Designing a minibinder for ribosomal protein L17

The binder covers a surface of 50S ribosomal protein L17, from the Parcubacteria group, made of an extended loop near the N terminus and neighbouring helices. The surface is rich in arginine and lysine, with hydrophobic side chains among them.

Target sequence: MRHRNKPTISSPFRRRDNSLFKNLAVSLILHENVKTTCSRAKIVRARVERFITKAKQGNLTARRALLRSLGREGAVRKLLEELGPRYKERNGGYTRIVKLGVRKGDGADISQISFV

Starting binder, 67 residues: EPPEEELEDHPPGLSVDEFLPAATAQINAQIDRVYAEAGLTDPDQREEDFDYLLGVLFLRWEALKAQ

Structure prediction before any mutation:
């Protein structure tokens, strides 16, 4: 009785269907290349570079944290098995953003983010 | 009231390089306050909540820029 089921940890924040940066991060990890607005590219870069640095640790703690952040087994597997080892000798700067111009419909600045 | 509704919008004239640090500071302050009140200490839960709140603030900021 002293050890009940793991406590249900519910967020005090009402999480809605707001998965923008999670989905962008997963897309970048899986496809290694994403086109999006320049602002979104800079933000997703910050998140994905943290994920790669965590993946380089290669332990169960890193795996659990990545699964919790991304929720996508395939993306986590690629981080741990491909991207982490690929950038083992590099500290940060795993991505590159290239400006592609302005999107005609709404004038948004478009960039391509990819892995170095 | 949901705590994310207490977040203040950032000016639409900021660059993303100005927005991100400012949003990060507000989000961390909000999470610190809410977690202290709730007695929460799980760092993985904190990362999830941070990413969620960043999405909230960014989408609101992006919408303000489009106006």
């Amino acid at each position: 009785m002293r050890h009940r089921n793991k406590p249900t940890i519910s967020s005090p924040f009402r999480r809605r269907d707001n998965s923008l940066f999670k989905n962008l991060a997963v897309s970048l990890i899986l496809h290694e290349n994403v086109k999006t607005t320049c602002s979104r590219a800079k933000i997703v870069r910050a998140r994905v570079e943290r994920f790669i640095t965590k993946a380089k640790q290669g332990n169960l703690t890193a795996r659990r944290a990545l699964l919790r952040s991304l929720g996508r087994e395939g993306a986590v597997r690629k981080l741990l098995e491909e991207l982490g080892p690929r950038y083992k000798e590099r500290n940060g700067g795993y991505t590159r953003i290239v400006k592609l111009g302005v999107r005609k419909g709404d004038g948004a600045d478009i960039s391509q983010i990819s892995f170095v | 009231e949901p705590p994310e509704e207490e977040l203040e919008d950032h000016p639409p004239g900021l660059s993303v390089d100005e927005f991100l640090p400012a949003a990060t500071a507000q989000i961390n302050a909000q999470i610190d306050r809410v977690y202290a009140e709730a007695g929460l200490t799980d760092p993985d839960q904190r990362e999830e909540d941070f990413d969620y709140l960043l999405g909230v603030l960014f989408l609101r900021w992006e919408a303000l820029k489009a106006q």

All structures and outcomes here are computed, and none has been checked by experiment. Each trial changes the parent sequence, meaning the best design so far, and is compared with it. Changed residues belong to the binder, and the partners they touch belong to the target.

Trial 1. Binder Asp49, Tyr52 and Leu53 all touch target Phe13, and Asp49 also bonds with Ser11 and Arg15. In the model, does D49E+Y52F+L53A tighten or loosen the complex? Result: It loosens it. No reliable bound structure emerges, so the cause cannot be traced to one change.

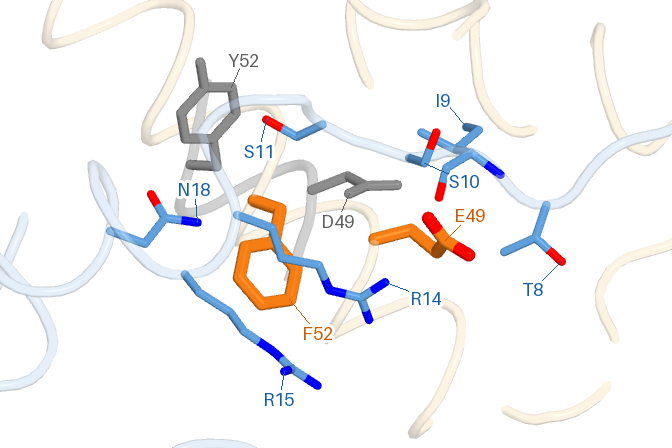
Y52F and D49E near target Ser11, Arg14 and Arg15, with old side chains gray, new ones orange and target residues blue. These views use one predicted model apiece and draw its polar contacts as dashes; only those that persist from model to model count as bonds in the text.

Trial 2. Binder Leu40, in the loop between the helices, touches target Pro12; in helix 2, Gln45 touches Ser11 and Leu57 has no steady partner. Is L40G+Q45E+L57K tolerated without loss of predicted affinity? Result: Yes, and predicted affinity even improves, making this the parent sequence. Only Glu45 has a steady contact, a salt bridge with Arg68. An acid plausibly suits this basic surface, though its effect is not isolated.

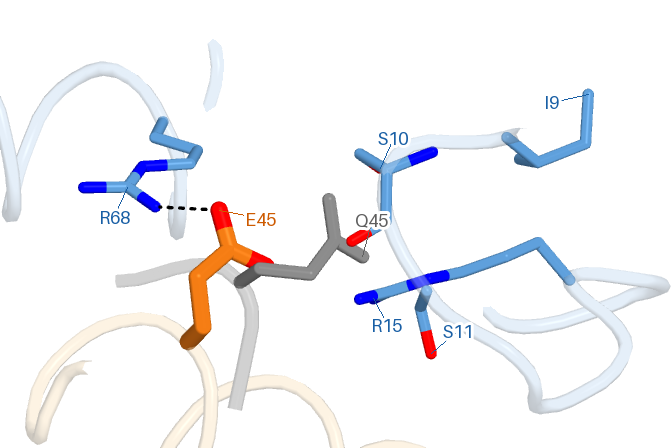
Q45E near target Ser11, Arg15 and Arg68.

Trial 3. Binder His10 lies in a loop and has no lasting target contact. Should you expect H10L to boost binding? Result: Yes, a boost is predicted, and the change is kept. Leu10 has no partner either, but binder Tyr35 and Ala38 now meet target Ile9, and binder Gly39 bonds to the backbone of Pro7. The effect appears indirect.

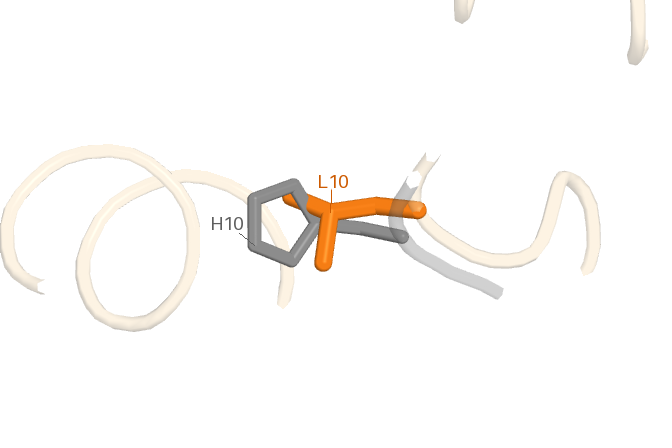
H10L, with no target residue near enough to draw.

Trial 4. Binder Gly40 now shares a backbone hydrogen bond with target Ile9, Glu45 pairs with Arg15 and Arg68, and Leu64 has no steady partner. Should G40L+E45Q+L64A be avoided? Result: Yes, predicted binding drops sharply. Leu40 returns to Pro12, and Gln45 touches Ser11 and hydrogen-bonds to Arg68. Losing the Glu45 salt bridges and the hold on Ile9 may both matter.

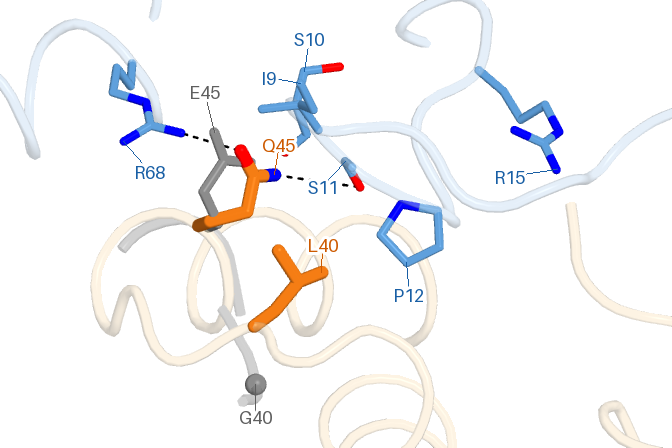
E45Q and G40L near target Ile9, Pro12, Arg15 and Arg68.

Trial 5. Binder loop residue Thr41 hydrogen-bonds to the backbone of target Ile9. With T41D, would the modelled complex be more or less stable? Result: Much less stable. Asp41 finds no steady partner, and nearby contacts with target Pro7 and Ile9 disappear, suggesting that threonine helps hold the loops together in this parent sequence.

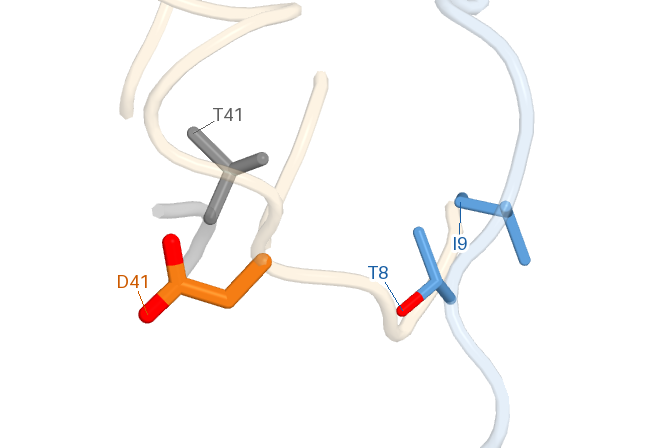
T41D beside target Thr8 and Ile9.

Trial 6. Binder Glu48, in helix 2, forms salt bridges with target Arg15 and Arg68. Which way does predicted affinity move with E48L? Result: Steeply downward. Leu48 lies against Arg14, Arg68 and Ser69, but nonpolar contact probably cannot replace the charge pairing.

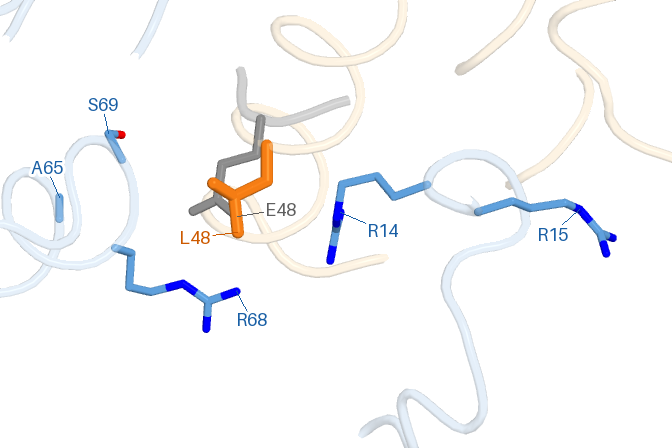
E48L among target Arg14, Arg15, Arg68 and Ser69.

Trial 7. Binder Pro3 rests on target Phe13, Gln26 has no steady partner, Glu37 grazes Lys6, and Thr41 bonds to Ile9. Does P3L+Q26E+E37A+T41D tighten or loosen the modelled complex? Result: It loosens it greatly. Leu3 keeps Phe13, Glu26 and Ala37 lack partners, and Asp41 only brushes Ile9. Backbone bonds to target Pro7 and Ile9 vanish, so the cause may resemble that in trial 5.

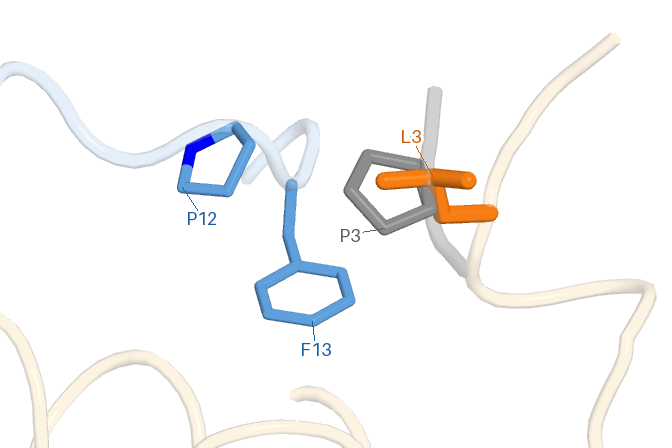
P3L beside target Pro12 and Phe13.

Trial 8. Binder Pro3 and Tyr52 touch target Phe13, with Tyr52 also against Arg15 and Arg16, while Gly55 and Val56 skim Asn18. Is P3L+Y52D+G55Y+V56S tolerated without loss of predicted affinity? Result: No, the predicted loss is large. Leu3 bonds to the Pro12 backbone, Asp52 pairs with Arg15, Tyr55 reaches Phe21 and Ile43, and Ser56 meets Arg16. These gains may not repay losing the Tyr52 ring and the backbone bonds to target Pro7 and Ile9.

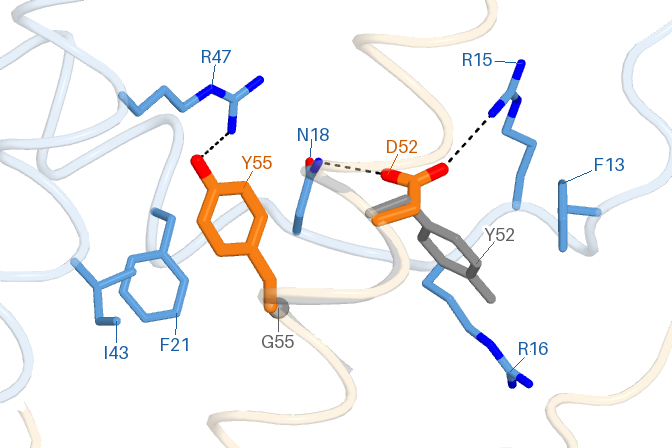
Y52D and G55Y near target Phe13, Arg15, Phe21 and Ile43.

Trial 9. Binder Pro3 touches target Phe13, Thr41 bonds to Ile9, and Gly55 grazes Asn18, Phe21 and Arg47. Should you expect P3A+T41D+G55T to boost binding? Result: No, expect a decline. Ala3 keeps Phe13, Thr55 makes only faint contact, and Asp41 has no steady partner. Weaker pairing of the loops is again a possible cause.

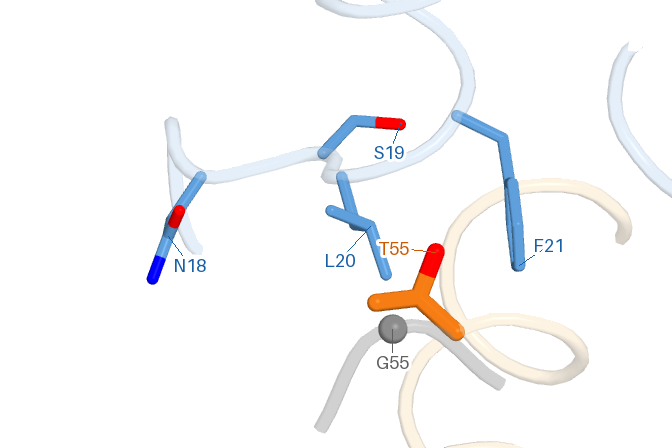
G55T near target Asn18 and Phe21.

Trial 10. Binder Asp51, in helix 2, forms salt bridges with target Arg47 and Arg50, and its backbone hydrogen-bonds to Arg47. Should D51E be avoided? Result: Yes, predicted binding falls steeply. Glu51 keeps the salt bridges, but that hydrogen bond goes, as do backbone bonds between the loops. The longer side chain may shift how the binder sits.

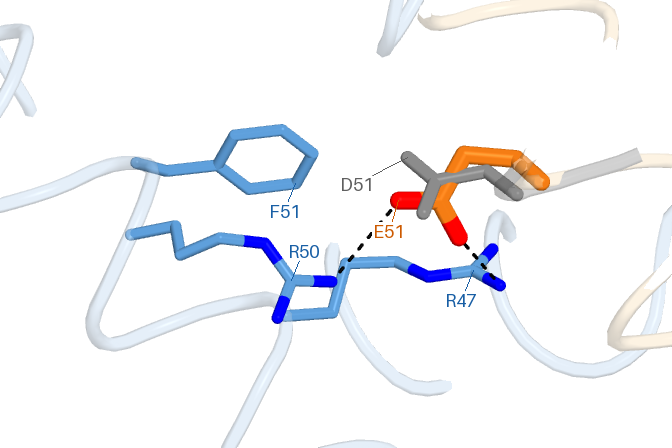
D51E beside target Arg47, Arg50 and Phe51.

Trial 11. Binder Tyr35 lies against target Ile9, Ser11 and Pro12, Gly39 bonds to Pro7, Glu45 pairs with Arg15 and Arg68, and Gly55 skims Phe21. With Y35P+G39Q+E45Q+G55N, would the modelled complex be more or less stable? Result: Far less stable. The binder cannot be placed reliably. Proline may disrupt helix 1, though the other changes could also contribute.

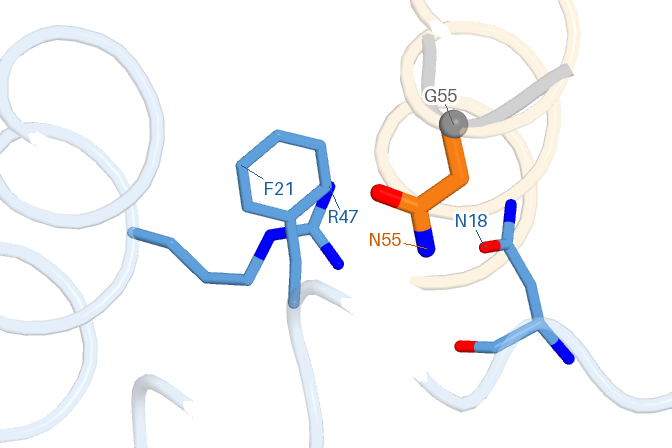
G55N, laid onto the parent's pose, near target Asn18, Phe21 and Arg47.

Trial 12. Binder Pro3 and Leu53 touch target Phe13, while Phe58, in helix 2, nestles among Leu20, Phe21, Ser39, Arg40 and Ile43. Which way does predicted affinity move with P3I+L53I+F58D? Result: Sharply downward. Both isoleucines retain Phe13, and Asp58 bonds with Ser39 and Arg40. It gives up the hydrophobic partners, which is probably costly.

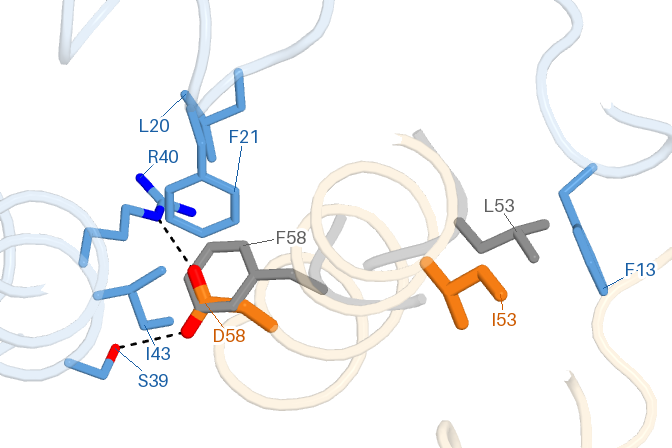
F58D and L53I near target Phe13, Phe21, Arg40 and Ile43.

Trial 13. Binder Gly40 pairs with target Ile9, backbone to backbone. In the model, does G40R tighten or loosen the complex? Result: It loosens it considerably. Arg40 bonds to the backbones of Ile9 and Ser10 and touches Pro12, yet its neighbours lose Ile9 and Pro7. Together with trial 4, this suggests that glycine permits a loop shape that larger residues disturb.

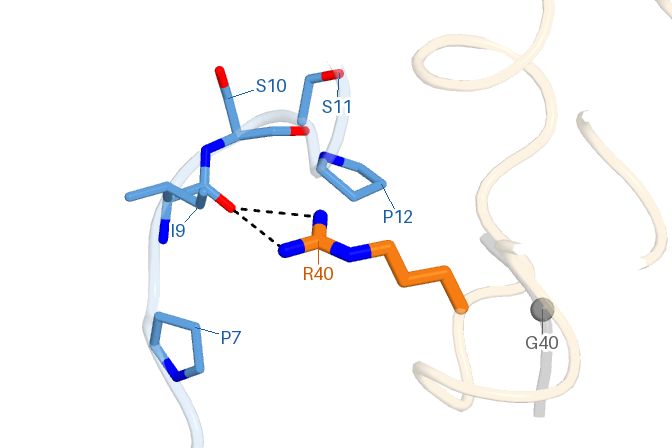
G40R near target Pro7, Ile9, Ser10 and Pro12.

Trial 14. Binder Phe58 covers the patch around target Leu20, Phe21 and Ile43. Is F58I tolerated without loss of predicted affinity? Result: No, the predicted loss is severe. There is no dependable structure to inspect, but hydrophobicity alone seems insufficient, and the ring's size and shape probably matter.

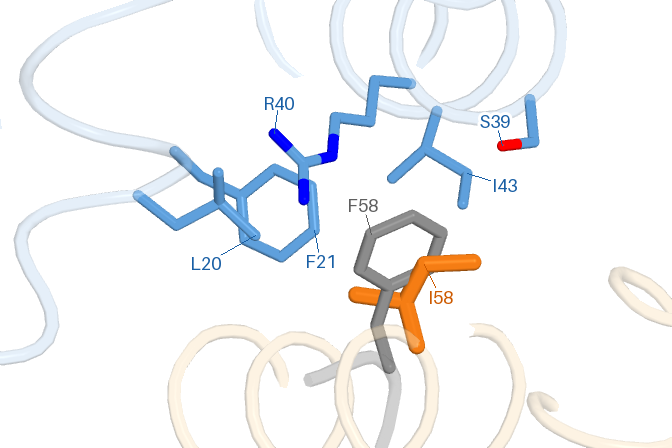
F58I near target Leu20, Phe21 and Ile43.

Trial 15. Binder Tyr35, in helix 1, spans target Ile9, Ser11 and Pro12. Should you expect Y35L to boost binding? Result: No, expect a large decline. Leu35 reaches only Pro12, and backbone bonds to target Pro7 and Ile9 are lost. The broad ring may brace this stretch of the target.

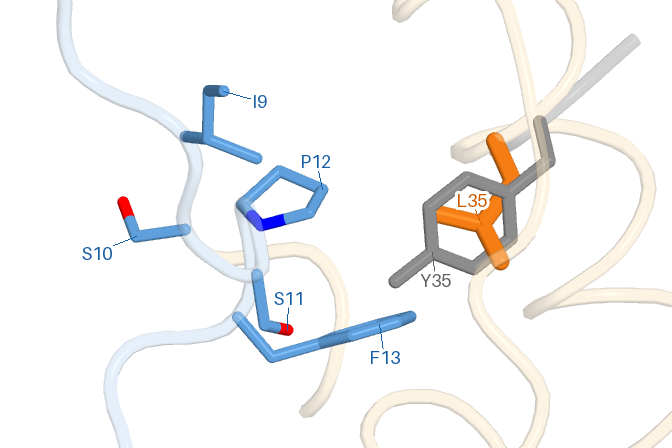
Y35L beside target Ile9, Ser11 and Pro12.

Trial 16. Binder Ala38 touches target Ile9, Glu45 pairs with Arg15 and Arg68, and Leu53 rests on Phe13. Should A38R+E45L+L53F be avoided? Result: Yes, predicted binding drops. Arg38 meets Pro12, Leu45 meets Ser10 and Ser11, and Phe53 keeps Phe13. Lost salt bridges and lost backbone bonds between the loops are both plausible causes.

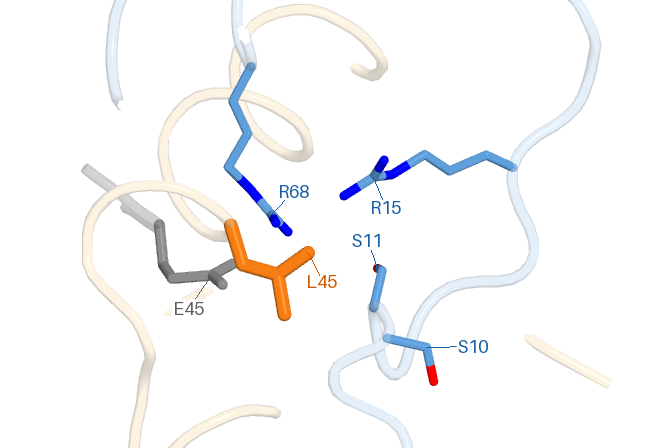
E45L near target Ser10, Ser11, Arg15 and Arg68.

Trial 17. Binder Gln30 has no steady partner, Val34 touches target Pro12 and Phe13, Thr41 bonds to Ile9, and Gly55 grazes Asn18, Phe21 and Arg47. With Q30H+V34A+T41D+G55T, would the modelled complex be more or less stable? Result: More stable, and this becomes the parent sequence. His30 gains Phe13, Ala34 keeps its partners, and Asp41 touches Lys6 while forming backbone bonds with Pro7 and Ile9. Thr55 settles against Asn18 and Phe21 and hydrogen-bonds to Arg47. Since T41D and G55T also appear in trial 9, the helix 1 changes may help them fit, but no single change can be credited.

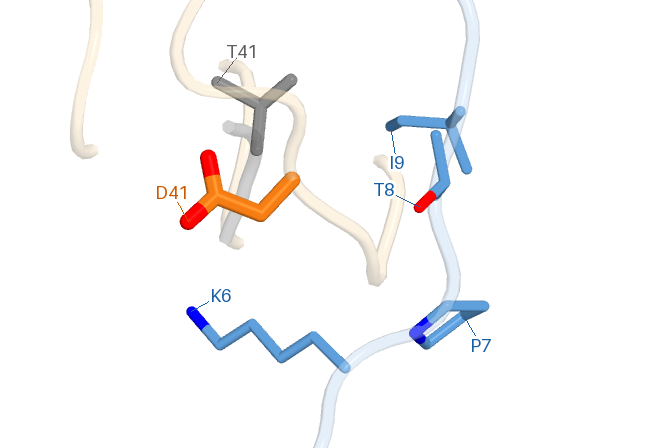
T41D beside target Lys6, Pro7, Thr8 and Ile9.

Trial 18. Binder Glu47, in helix 2, forms a salt bridge with target Lys54. Which way does predicted affinity move with E47W? Result: Far downward. Trp47 contacts Arg50, Phe51, Lys54 and Ala65, but the salt bridge goes and binder Glu48 leaves target Ser69. The added bulk apparently cannot compensate.

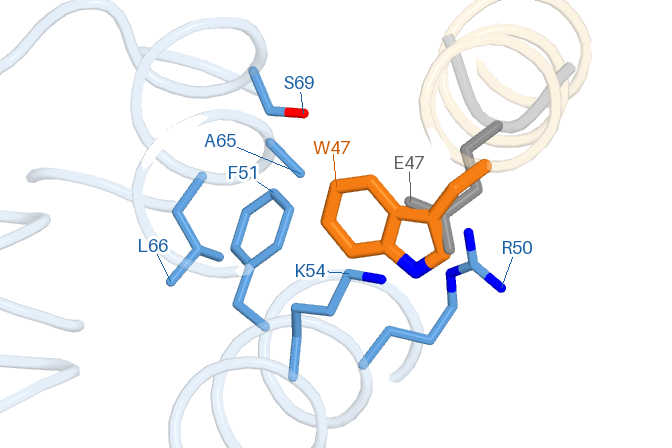
E47W among target Arg50, Phe51, Lys54 and Ala65.

Trial 19. Binder Phe58 now rests on target Phe21, Ser39, Arg40 and Ile43. Does F58E tighten or loosen the modelled complex? Result: It loosens it greatly. No trustworthy bound structure is found. As with the other replacements here, the missing ring is the likely reason, even with target Arg40 nearby to attract an acid.

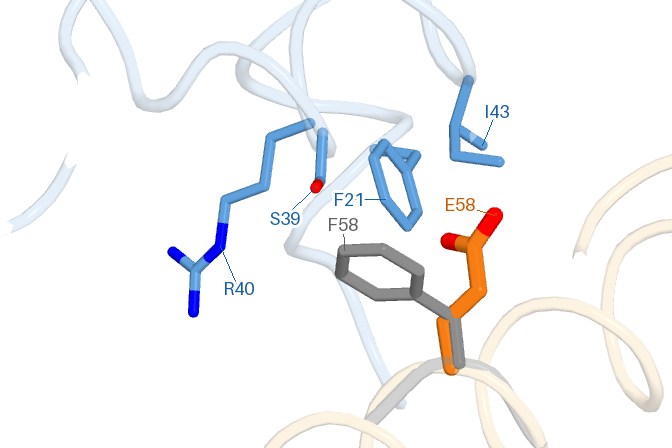
F58E near target Phe21, Ser39, Arg40 and Ile43.

The best design comes from trial 17 and carries H10L+Q30H+V34A+L40G+T41D+Q45E+G55T+L57K. It is predicted to bind far better than the starting binder, with a confidently modelled interface.

Final sequence: EPPEEELEDLPPGLSVDEFLPAATAQINAHIDRAYAEAGGDDPDEREEDFDYLLTVKFLRWEALKAQ

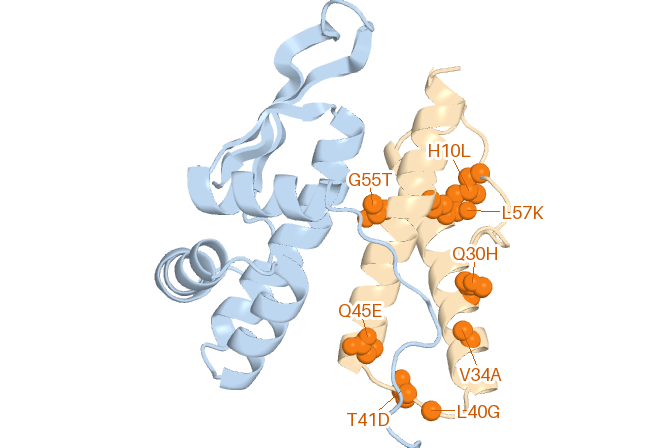
The final complex, with the target pale blue, the binder pale orange and side chains that differ from the start as orange spheres.

The predictions favor an acidic face on binder helix 2, with Asp44, Glu45, Glu47, Asp49, Asp51 and Glu62 pairing with target Arg15, Arg40, Arg47, Arg50, Lys54 and Arg68, and binder Glu48 against target Arg68 and Ser69. Length matters alongside charge, since position 51 prefers aspartate to glutamate.

They also favor aromatic rings at binder Phe58, against target Phe21 and Ile43, and at binder Tyr35, against target Ile9 and Pro12. In the best model, binder His30, Ile31, Ala34 and Leu53 surround target Phe13, and the binder loop containing Gly40 lays its backbone along target Pro7 and Ile9. Binder Asp41 and Thr55 are favored only in the combination that includes His30 and Ala34.

The predictions argue against removing the rings at binder positions 35 and 58, putting large side chains at 40, or trading the acids at 47 and 48 for hydrophobic residues. They also discourage new local contacts that come at the expense of backbone pairing with the target's loop.